Antibody variants against a CheY-like receiver domain

Target, a CheY chemotaxis protein or CheY-like receiver domain from Cyclonatronum: MRFEVLVIDDDQITLMLHKTLVSRAGLHNDAKKFLNGKLALDHIIENDADDIAYLALLDINMPVMDGWGFMDGYLAANLKSKLYVVMITSSVDNPDRERAESYPMVIDYFTKPVVKEQVAKLSEHEAIKPLLSA

Starting antibody Fv, numbered sequentially along each chain (H: heavy, L: light; target residues have no prefix): VH: EVKLVESGGGLVAPGGSLKLSCAASGFNFEYFFMSWVRQTPEKRLEWVAYIFPAIEVTYYPDTVKGRFTISRDNAKNTLYLQMSSLKSEDTAIYYCIRISVKRNYWGQGTTLTVSS VL: DVLMTQTPLSLPVSLGDQASISCRSSQTIELLNPNGSLEWYLQKPGQSPKLLIYRVSNRASGVPDRFSGSGSGTDFTLKISRVEAEDLGVYYCFQRYNNPFTFGGGTKLEIK

Co-folded model of the target and the binder:
């Protein structure tokens, strides 16, 4: 199973920060950066296969295609790949958490600012841990 | 409090048409996947239709595909099921459902009877 | 279509008994697929169905721990460790893995 980490945020500084955190937490050495949901979704669709899994650190509020649109597009495309999502939010707003319950790929939530300890804990997640030993 | 209230059921002759409505309240309707499920007089449960929150993606089983159309009006917080070419086997209680992974909310149902 | 076959069709019990309900699918249910789910519902008389178990073994909110789900491949089981009066009704399994999504035929849990 091939494994890619995607960092998705409309702010270039935030993308570099999250990519760095992913590497320093030992999760992945070459996370791919995307400025919006559309670019990330196009990447997943263009590379779809039954032997790849993605972990996306996904910001919700983005131009062009927001985080909800990214997840809707993934579900609608009926792809062969596996997708796991950590949602990144600036608040613990209850409507976003209730909405996220409809998205089976969502495995966790991080409140900004994201710190190394949050990212490092993903290595222990039952869906992610097998992907790291491959 | 999540509330789903179906309406529009009734008695229809075979070949007829009917539109069901489901009024939703107590949540942000536009955020959620919605579905219709029916229960036959024999108590069998059958999935009928599924619709995405904000995009026009819909799914149907072959038994109703081409005859039934699920739709939603997010401004009015209302889910619809337009049914045509009705058959006796479409006789059932129709439930409106808000779908998520860990929990579902079901309405009380509205009854369609298709009879000569 | 994925056929879901439930057994038994009727399950008479005494209060306090253990109950076991079987659901067999005509095709394998993929447990690691995040978009797939094997669910159990209870419909009490005069009510709409309510979700008990999702993704084979996870209890929905408010569901007592006397309910447990298990299984893999094509064979799935709902167990009730000590049946209470509020548990009586019709139980349905449901797969949301393959279009079309399909229910089992139901199992009526009733007092002997």
């Amino acid at each position: 199973m091939r494994f890619e980490v995607l960092v998705i945020d409309d702010d270039q500084i935030t993308l570099m920060l999250h990519k760095t955190l992913v590497s320093r937490a030992g999760l992945h050495n070459d996370a791919k950066k995307f400025l919006n949901g559309k670019l990330a979704l196009d990447h997943i669709i263009e590379n779809d296969a039954d032997d790849i899994a993605y972990l996306a650190l996904l910001d919700i509020n983005m131009p062009v295609m927001d985080g909800w649109g990214f997840m809707d597009g993934y579900l609608a495309a009926n792809l062969k790949s596996k997708l796991y999502v950590v949602m990144i939010t600036s608040s613990v707003d209850n409507p976003d958490r209730e909405r996220a319950e409809s998205y089976p790929m969502v495995i966790d939530y991080f409140t900004k600012p994201v710190v190394k300890e949050q990212v490092a804990k993903l290595s222990e997640h039952e869906a992610i841990k097998p992907l790291l030993s491959a | 409090e999540v509330k789903l209230v179906e309406s529009g059921g009734g008695l229809v002759a075979p070949g007829g048409s009917l539109k069901l409505s489901c009024a939703a309240s107590g949540f942000n309707f536009e955020y959620f996947f919605m579905s219709w499920v029916r229960q036959t007089p024999e108590k069998r449960l059958e999935w009928v239709a599924y619709i995405f929150p904000a995009i026009e993606v819909t799914y149907y089983p072959d038994t109703v595909k081409g005859r039934f159309t699920i739709s939603r009006d997010n401004a009015k917080n209302t889910l619809y099921l337009q049914m045509s070419s009705l058959k006796s086997e479409d006789t059932a209680i129709y439930y409106c459902i808000r779908i998520s992974v860990k929990r579902n909310y079901w309405g009380q149902g509205t009854t369609l009877t298709v009879s000569s | 279509d994925v056929l879901m076959t439930q057994t038994p069709l009727s399950l008479p019990v005494s209060l306090g008994d253990q109950a076991s309900i079987s659901c067999r699918s005509s095709q394998t249910i993929e447990l690691l697929n995040p978009n797939g789910s094997l669910e159990w519902y209870l419909q009490k008389p005069g009510q709409s169905p309510k979700l008990l178990i999702y993704r084979v073994s996870n209890r929905a909110s408010g569901v007592p721990d006397r309910f447990s789900g298990s299984g893999s491949g094509t064979d799935f089981t709902l167990k009730i460790s000590r049946v209470e009066a509020e548990d009586l009704g019709v139980y349905y399994c449901f797969q949301r893995y393959n279009n079309p999504f399909t229910f089992g035929g139901g199992t009526k849990l009733e007092i002997k």

All structures and binding outcomes here are computed predictions, not measurements.

1. Q: What does H:Phe52→Tyr/H:Ile55→Ala do to binding?

A: It greatly weakens predicted binding. In the starting design, the first reference, these CDR-H2 residues lie against a target helix: H:Phe52 covers Asp72, Leu75 and Ala76, and H:Ile55 touches Asp72. The variant cannot be placed reliably on the target, so neither the added hydroxyl nor the shortened side chain can be singled out.

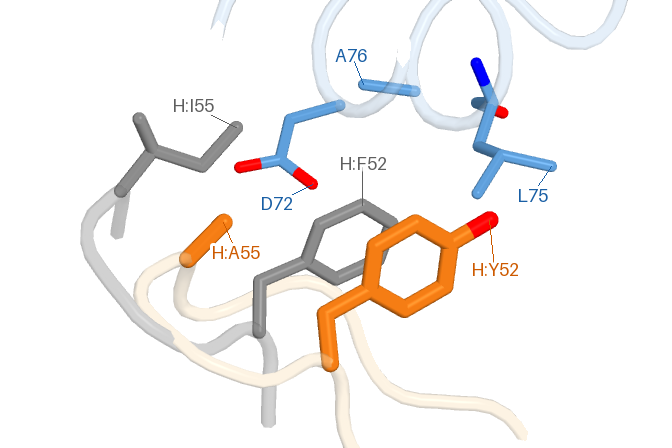
H:Phe52→Tyr/H:Ile55→Ala near Asp72, Leu75 and Ala76, with old side chains gray, new ones orange and target residues blue. These views use one predicted model apiece and draw its polar contacts as dashes; a bond that most other predictions lack is treated as absent in the text.

2. Q: What is the predicted binding consequence of H:Ile55→Leu/L:Asn99→His?

A: Improvement. H:Leu55 rests on Asp72 as isoleucine did, and position L:99 in CDR-L3 has no stable contact with either side chain. The contacts do not explain the gain. Both changes enter the reference.

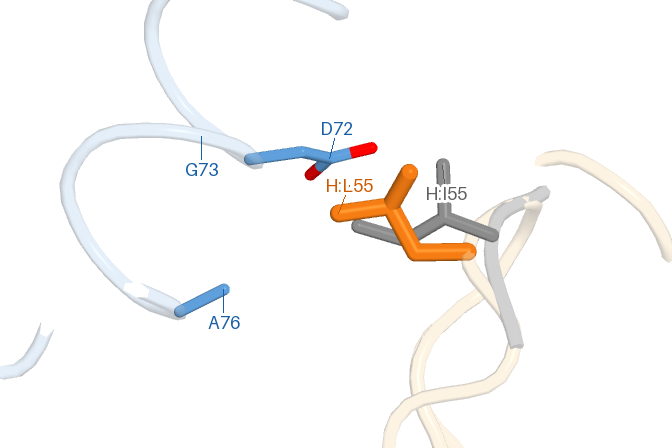
H:Ile55→Leu beside Asp72, Gly73 and Ala76.

3. Q: How should H:Phe52→Leu affect complex formation?

A: Complex formation is predicted to be strongly disfavoured. Leucine keeps Leu75 but loses Asp72 and Ala76. H:Phe33 picks up Leu75, while H:Arg103 loses its salt bridge to Glu101. A broad, flat ring probably spans this helix surface in a way a smaller, branched side chain cannot.

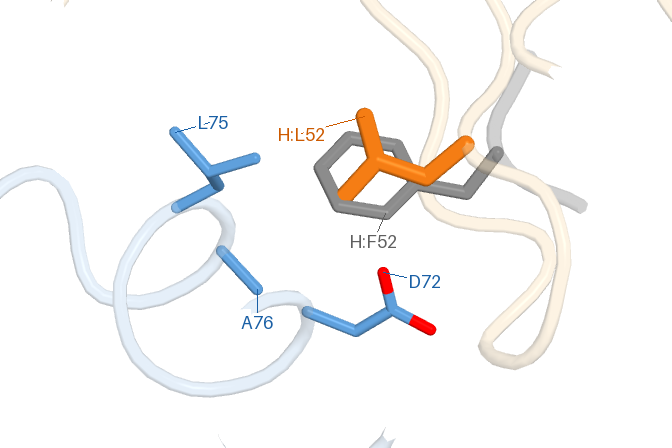
H:Phe52→Leu with Asp72, Leu75 and Ala76.

4. Q: What is the call on L:Leu31→Lys: keep, cut or indifferent?

A: Keep; predicted binding improves. The CDR-L1 leucine had no lasting contact, whereas lysine forms a salt bridge with Glu126 in a target loop. Nearby, L:Pro34 gains contact with Leu83. A long, positive side chain plausibly helps by reaching a carboxylate that leucine could not pair with. This becomes the reference.

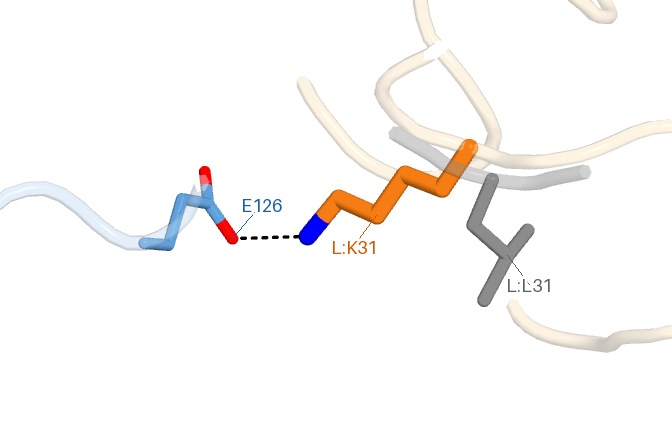
L:Leu31→Lys and Glu126.

5. Q: What happens to affinity when H:Ser100→Gly/L:Pro100→Ile is introduced?

A: Predicted affinity rises. Serine and glycine at H:100 in CDR-H3 both only graze Glu101 and Ser102, and neither residue at L:100 in CDR-L3 engages the target. The differences lie elsewhere: H:Tyr59 gains a hydrogen bond to the Ala76 backbone, L:Asn33 meets Lys82, and L:Pro34 moves onto Pro104, giving up Lys82, Leu83 and a backbone bond to Met105. Adding a glycine and removing a proline may let the loops settle differently. Both changes are carried forward, with the credit undivided.

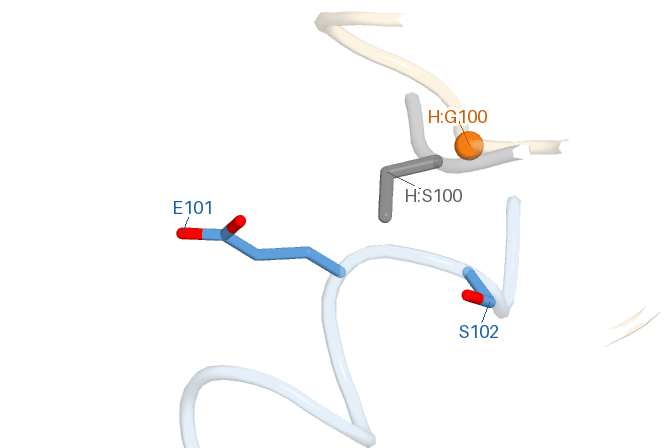
H:Ser100→Gly beside Glu101 and Ser102.

6. Q: What does H:Phe52→Tyr/L:Asn98→Gln do to binding?

A: Nothing notable; predicted binding holds steady. H:Tyr52 preserves the ring's contacts with Asp72, Leu75 and Ala76 and adds a hydrogen bond to the Ala76 backbone. In CDR-L3, L:Gln98 still hydrogen-bonds to and lies against Asn78, and also bonds to the Leu79 backbone. The extra bonds may merely repay the cost of displacing water. Tyrosine evidently can fit at H:52, but the reference stays.

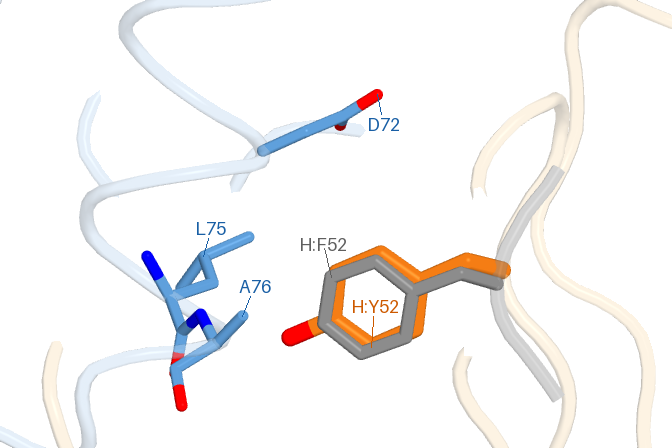
H:Phe52→Tyr with Asp72, Leu75 and Ala76.

7. Q: Which verdict describes predicted binding after H:Tyr31→Trp/H:Phe32→Leu?

A: Decline. In CDR-H1, H:Trp31 keeps tyrosine's contact with Arg99 and adds Pro95. H:Leu32, however, gives up phenylalanine's hold on Glu98 and Arg99 and just brushes Ser102. L:His99 gains a hydrogen bond to Asn78. Losing the ring against those long helix side chains is the likelier cost, though neither change is tested alone.

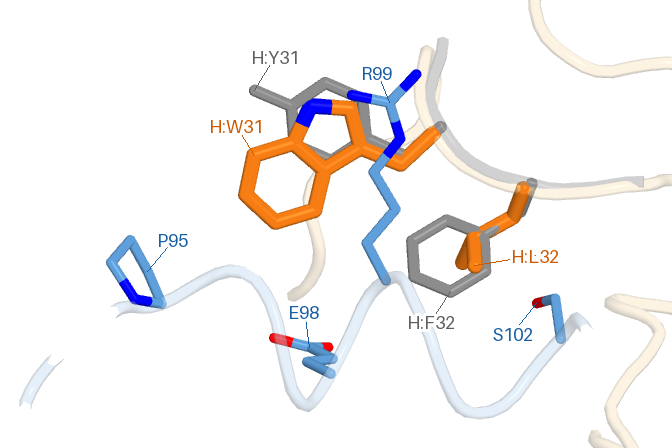
H:Tyr31→Trp/H:Phe32→Leu with Pro95, Glu98, Arg99 and Ser102.

8. Q: What is the outlook for complex formation with H:Phe52→Tyr/H:Arg103→Tyr?

A: It is predicted to be disfavoured. H:Tyr52 makes the same contacts as in variant 6. H:Arg103 in CDR-H3, by now only skimming Glu101, becomes a tyrosine with no stable partner. The H:Arg98–Glu98 salt bridge, the H:Ile99 backbone bond to Ser102 and the H:Phe32 contact with Arg99 all disappear. New contacts from H:Asn28 to Glu98 and H:Tyr31 to Pro95 do not compensate. A bulky ring at H:103 may unsettle the loop.

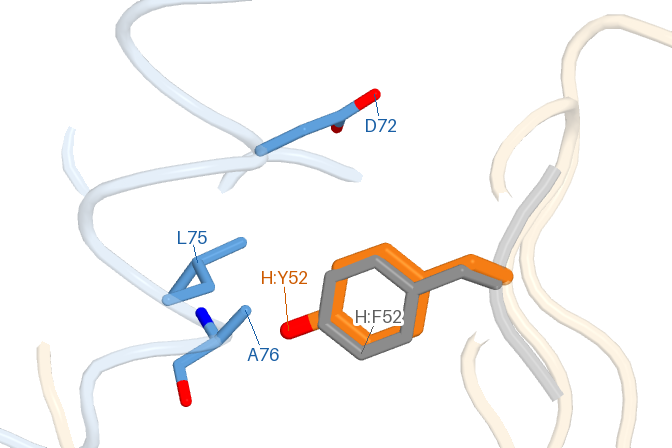
H:Phe52→Tyr against Asp72, Leu75 and Ala76.

9. Q: Keep, cut or indifferent for L:Pro34→Ser?

A: Cut; predicted binding worsens. The CDR-L1 proline nestles against Tyr84, Pro104 and Met105. Serine keeps only Met105 of these, while touching Leu83 and hydrogen-bonding to its backbone. L:Asn33 loses Lys82, and the hydrogen bonds from L:Asn35 to the Ser81 backbone and from L:Asn98 to Asn78 go too. Proline probably both fills a nonpolar patch and holds the loop in shape.

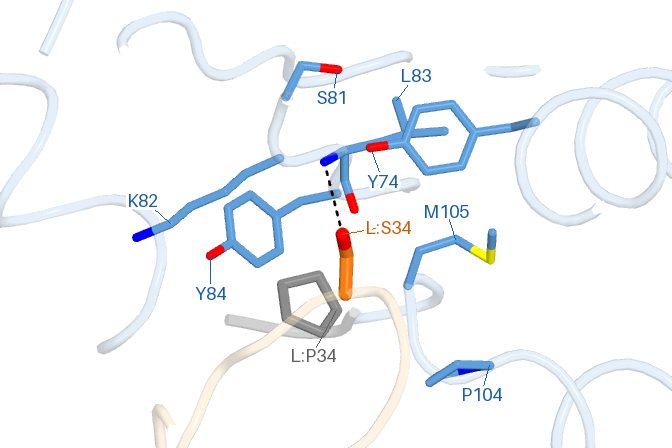
L:Pro34→Ser among Tyr74, Ser81, Lys82, Leu83, Tyr84, Pro104 and Met105.

10. Q: How does affinity respond to H:Phe52→Ile/H:Arg98→Asn?

A: Predicted affinity falls. H:Ile52 retains Asp72 but leaves Leu75 and Ala76, echoing leucine's incomplete coverage. Short, neutral H:Asn98 in CDR-H3 cannot replace the salt bridge to Glu98, and neighbouring H:Ile99 loses its backbone bond to Ser102. Either change could account for the drop.

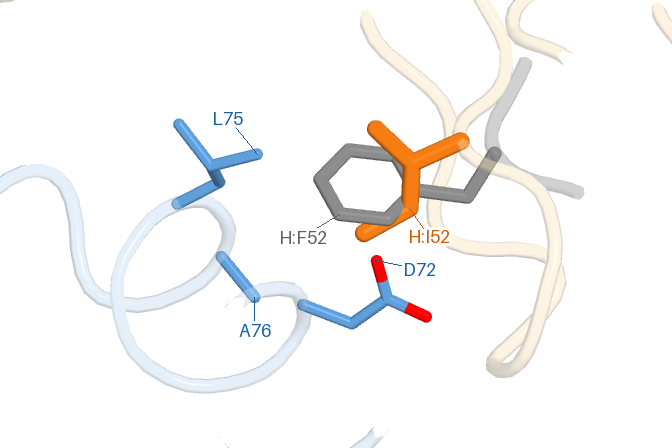
H:Phe52→Ile with Asp72, Leu75 and Ala76.

11. Q: What does H:Leu55→Val/H:Arg103→Ser do to binding?

A: Very little; predicted binding stays level and the reference stands. H:Val55 no longer reaches Asp72, and H:Ser103 drops the faint contact with Glu101. The hydrogen bond to Asn78 passes from L:Asn98 to L:His99. Both lost heavy-chain contacts appear dispensable, which suggests that variant 8 suffers more from adding tyrosine at H:103 than from removing arginine.

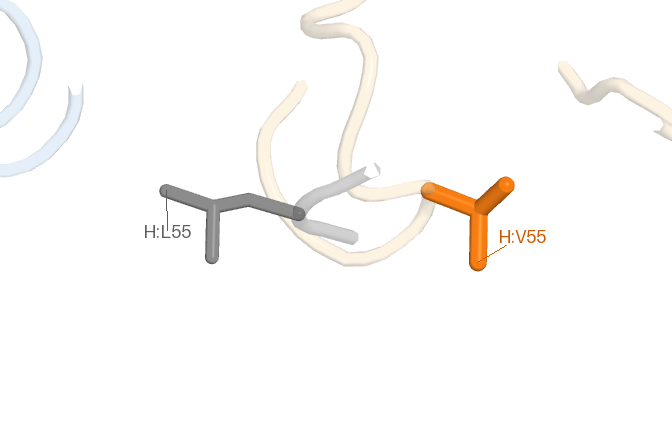
H:Leu55→Val, with the old binder laid onto the new pose and no target residue close enough to draw.

12. Q: What is expected of binding with H:Arg98→Lys/L:Asn98→Glu?

A: Decline. H:Lys98 keeps the positive charge yet fails to hold Glu98, perhaps lacking arginine's reach and forked tip. L:Glu98 loses asparagine's hydrogen bond to Asn78 and scarcely touches it. The H:Tyr59 bond to Ala76, the H:Ile99 bond to Ser102 and the L:Pro34 contact with Pro104 also vanish. With both chains losing contacts, the cost cannot be pinned on one change.

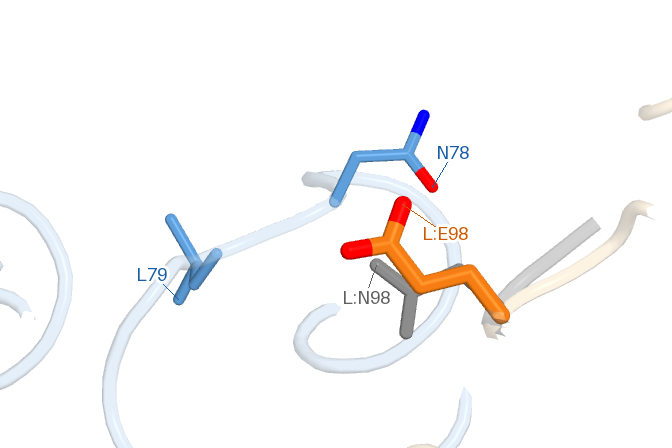
L:Asn98→Glu near Asn78 and Leu79.

13. Q: What does H:Tyr59→Leu/L:His99→Tyr mean for complex formation?

A: Complex formation is predicted to be disfavoured. In the reference, H:Tyr59 in CDR-H2 hydrogen-bonds to the Ala76 backbone, and L:His99 to that of Leu75. H:Leu59 has no polar group to offer and loses contact, while L:Tyr99 only leans on Leu75. The backbone at this end of the helix seems to favour well-placed polar partners, though the two losses are not separated.

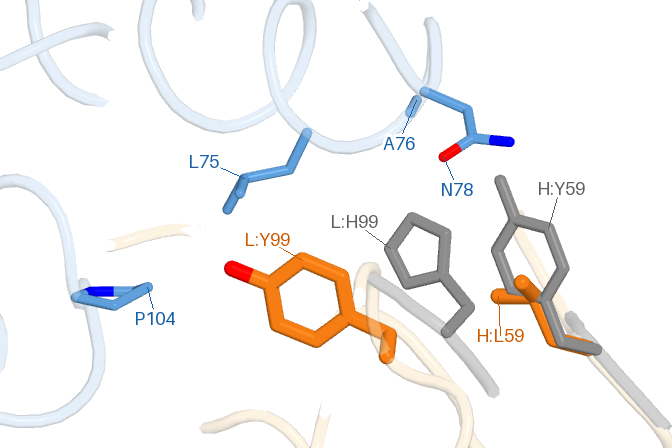
H:Tyr59→Leu/L:His99→Tyr with Leu75, Ala76, Asn78 and Pro104.

14. Q: Is H:Tyr31→Phe/H:Phe33→Leu a keep, a cut or indifferent?

A: Cut; predicted binding worsens sharply. H:Phe31 still lies on Arg99, but H:Leu33 loses everything the CDR-H1 phenylalanine touched: Leu75, Ser102 and Tyr103. The H:Ile99 and L:His99 hydrogen bonds and the L:Pro34 contact with Pro104 go as well. New contacts from H:Phe32 to Ser102, H:Pro53 to Asp72 and H:Ala54 to Trp68 suggest a shifted pose. The ring at H:33, which bridges two target helices, is the probable missing anchor, although that change is not isolated.

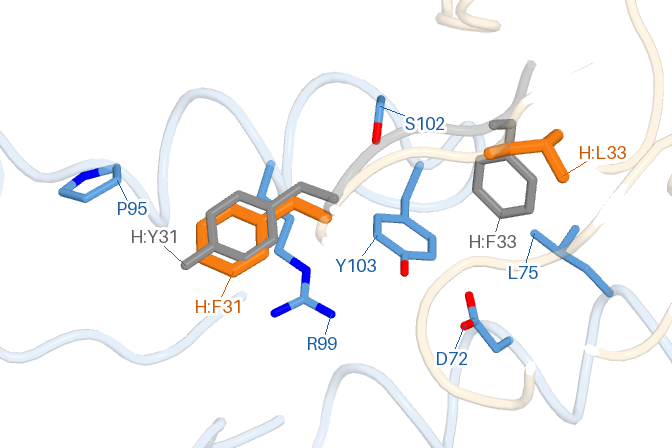
H:Tyr31→Phe/H:Phe33→Leu with Asp72, Leu75, Pro95, Arg99, Ser102 and Tyr103.

15. Q: What happens to affinity with H:Leu55→Phe/L:Asn33→Asp?

A: Predicted affinity holds steady, so the reference remains. H:Phe55 loses Asp72, again suggesting that this contact matters little. In CDR-L1, L:Asp33 sits against Lys82 as asparagine did, without forming a salt bridge. Opposite charges side by side do not guarantee a gain.

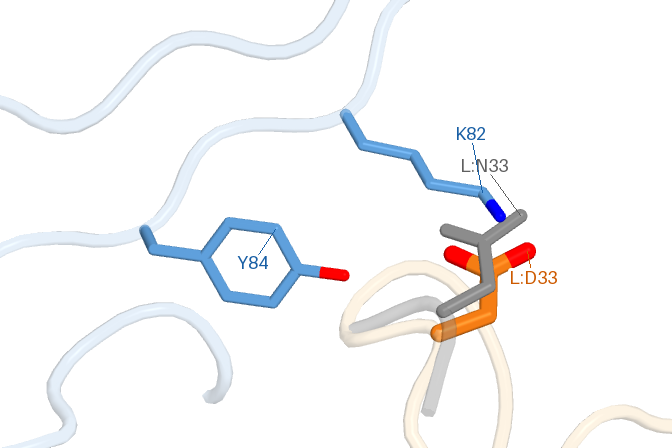
L:Asn33→Asp near Lys82 and Tyr84.

The best design overall is variant 5, which carries H:Ile55→Leu/H:Ser100→Gly/L:Leu31→Lys/L:Asn99→His/L:Pro100→Ile and is predicted, with a confidently modelled interface, to bind far better than the start: VH: EVKLVESGGGLVAPGGSLKLSCAASGFNFEYFFMSWVRQTPEKRLEWVAYIFPALEVTYYPDTVKGRFTISRDNAKNTLYLQMSSLKSEDTAIYYCIRIGVKRNYWGQGTTLTVSS VL: DVLMTQTPLSLPVSLGDQASISCRSSQTIEKLNPNGSLEWYLQKPGQSPKLLIYRVSNRASGVPDRFSGSGSGTDFTLKISRVEAEDLGVYYCFQRYNHIFTFGGGTKLEIK

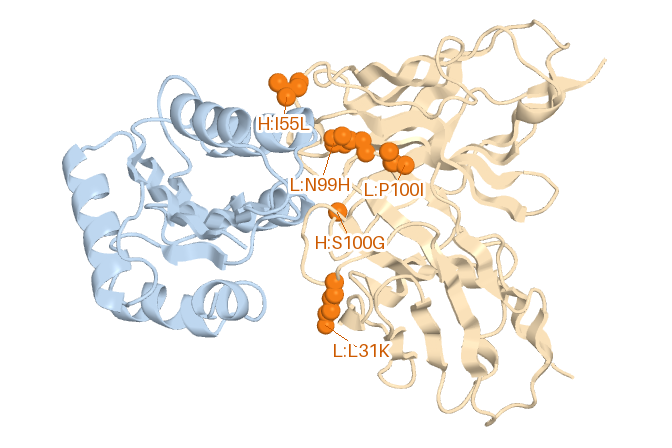
The whole final complex, with the target pale blue, the binder pale orange and side chains that differ from the start as orange spheres.

On the heavy chain, the predictions favour aromatic rings against the target's helices: phenylalanine or tyrosine at H:52 over Asp72, Leu75 and Ala76, H:Phe33 between Leu75 and Ser102/Tyr103, and H:Phe32 on Glu98 and Arg99. They also favour arginine at H:98 for Glu98, alongside CDR-H3 backbone bonds to Glu101 and Ser102. Polar side chains suit the stretch from Leu75 to Asn78: H:Tyr59, L:His99 and an amide at L:98.

In CDR-L1, they favour proline at L:34 against Tyr84, Pro104 and Met105, and lysine at L:31. That lysine's salt bridge to Glu126 is not a steady feature of the final model, where L:Leu32 touches Glu126 and L:Glu30 pairs with Lys82. The H:Gly100/L:Ile100 pair is worth retaining despite making little direct contact, while H:55 and L:33 allow some variety.

The clearest things to avoid are leucine at H:52 and serine at L:34. Paired changes also argue against leucine at H:32, H:33 or H:59, replacing H:Arg98 even with lysine, glutamate at L:98, tyrosine at H:103 or L:99, and combining H:Tyr52 with H:Ala55.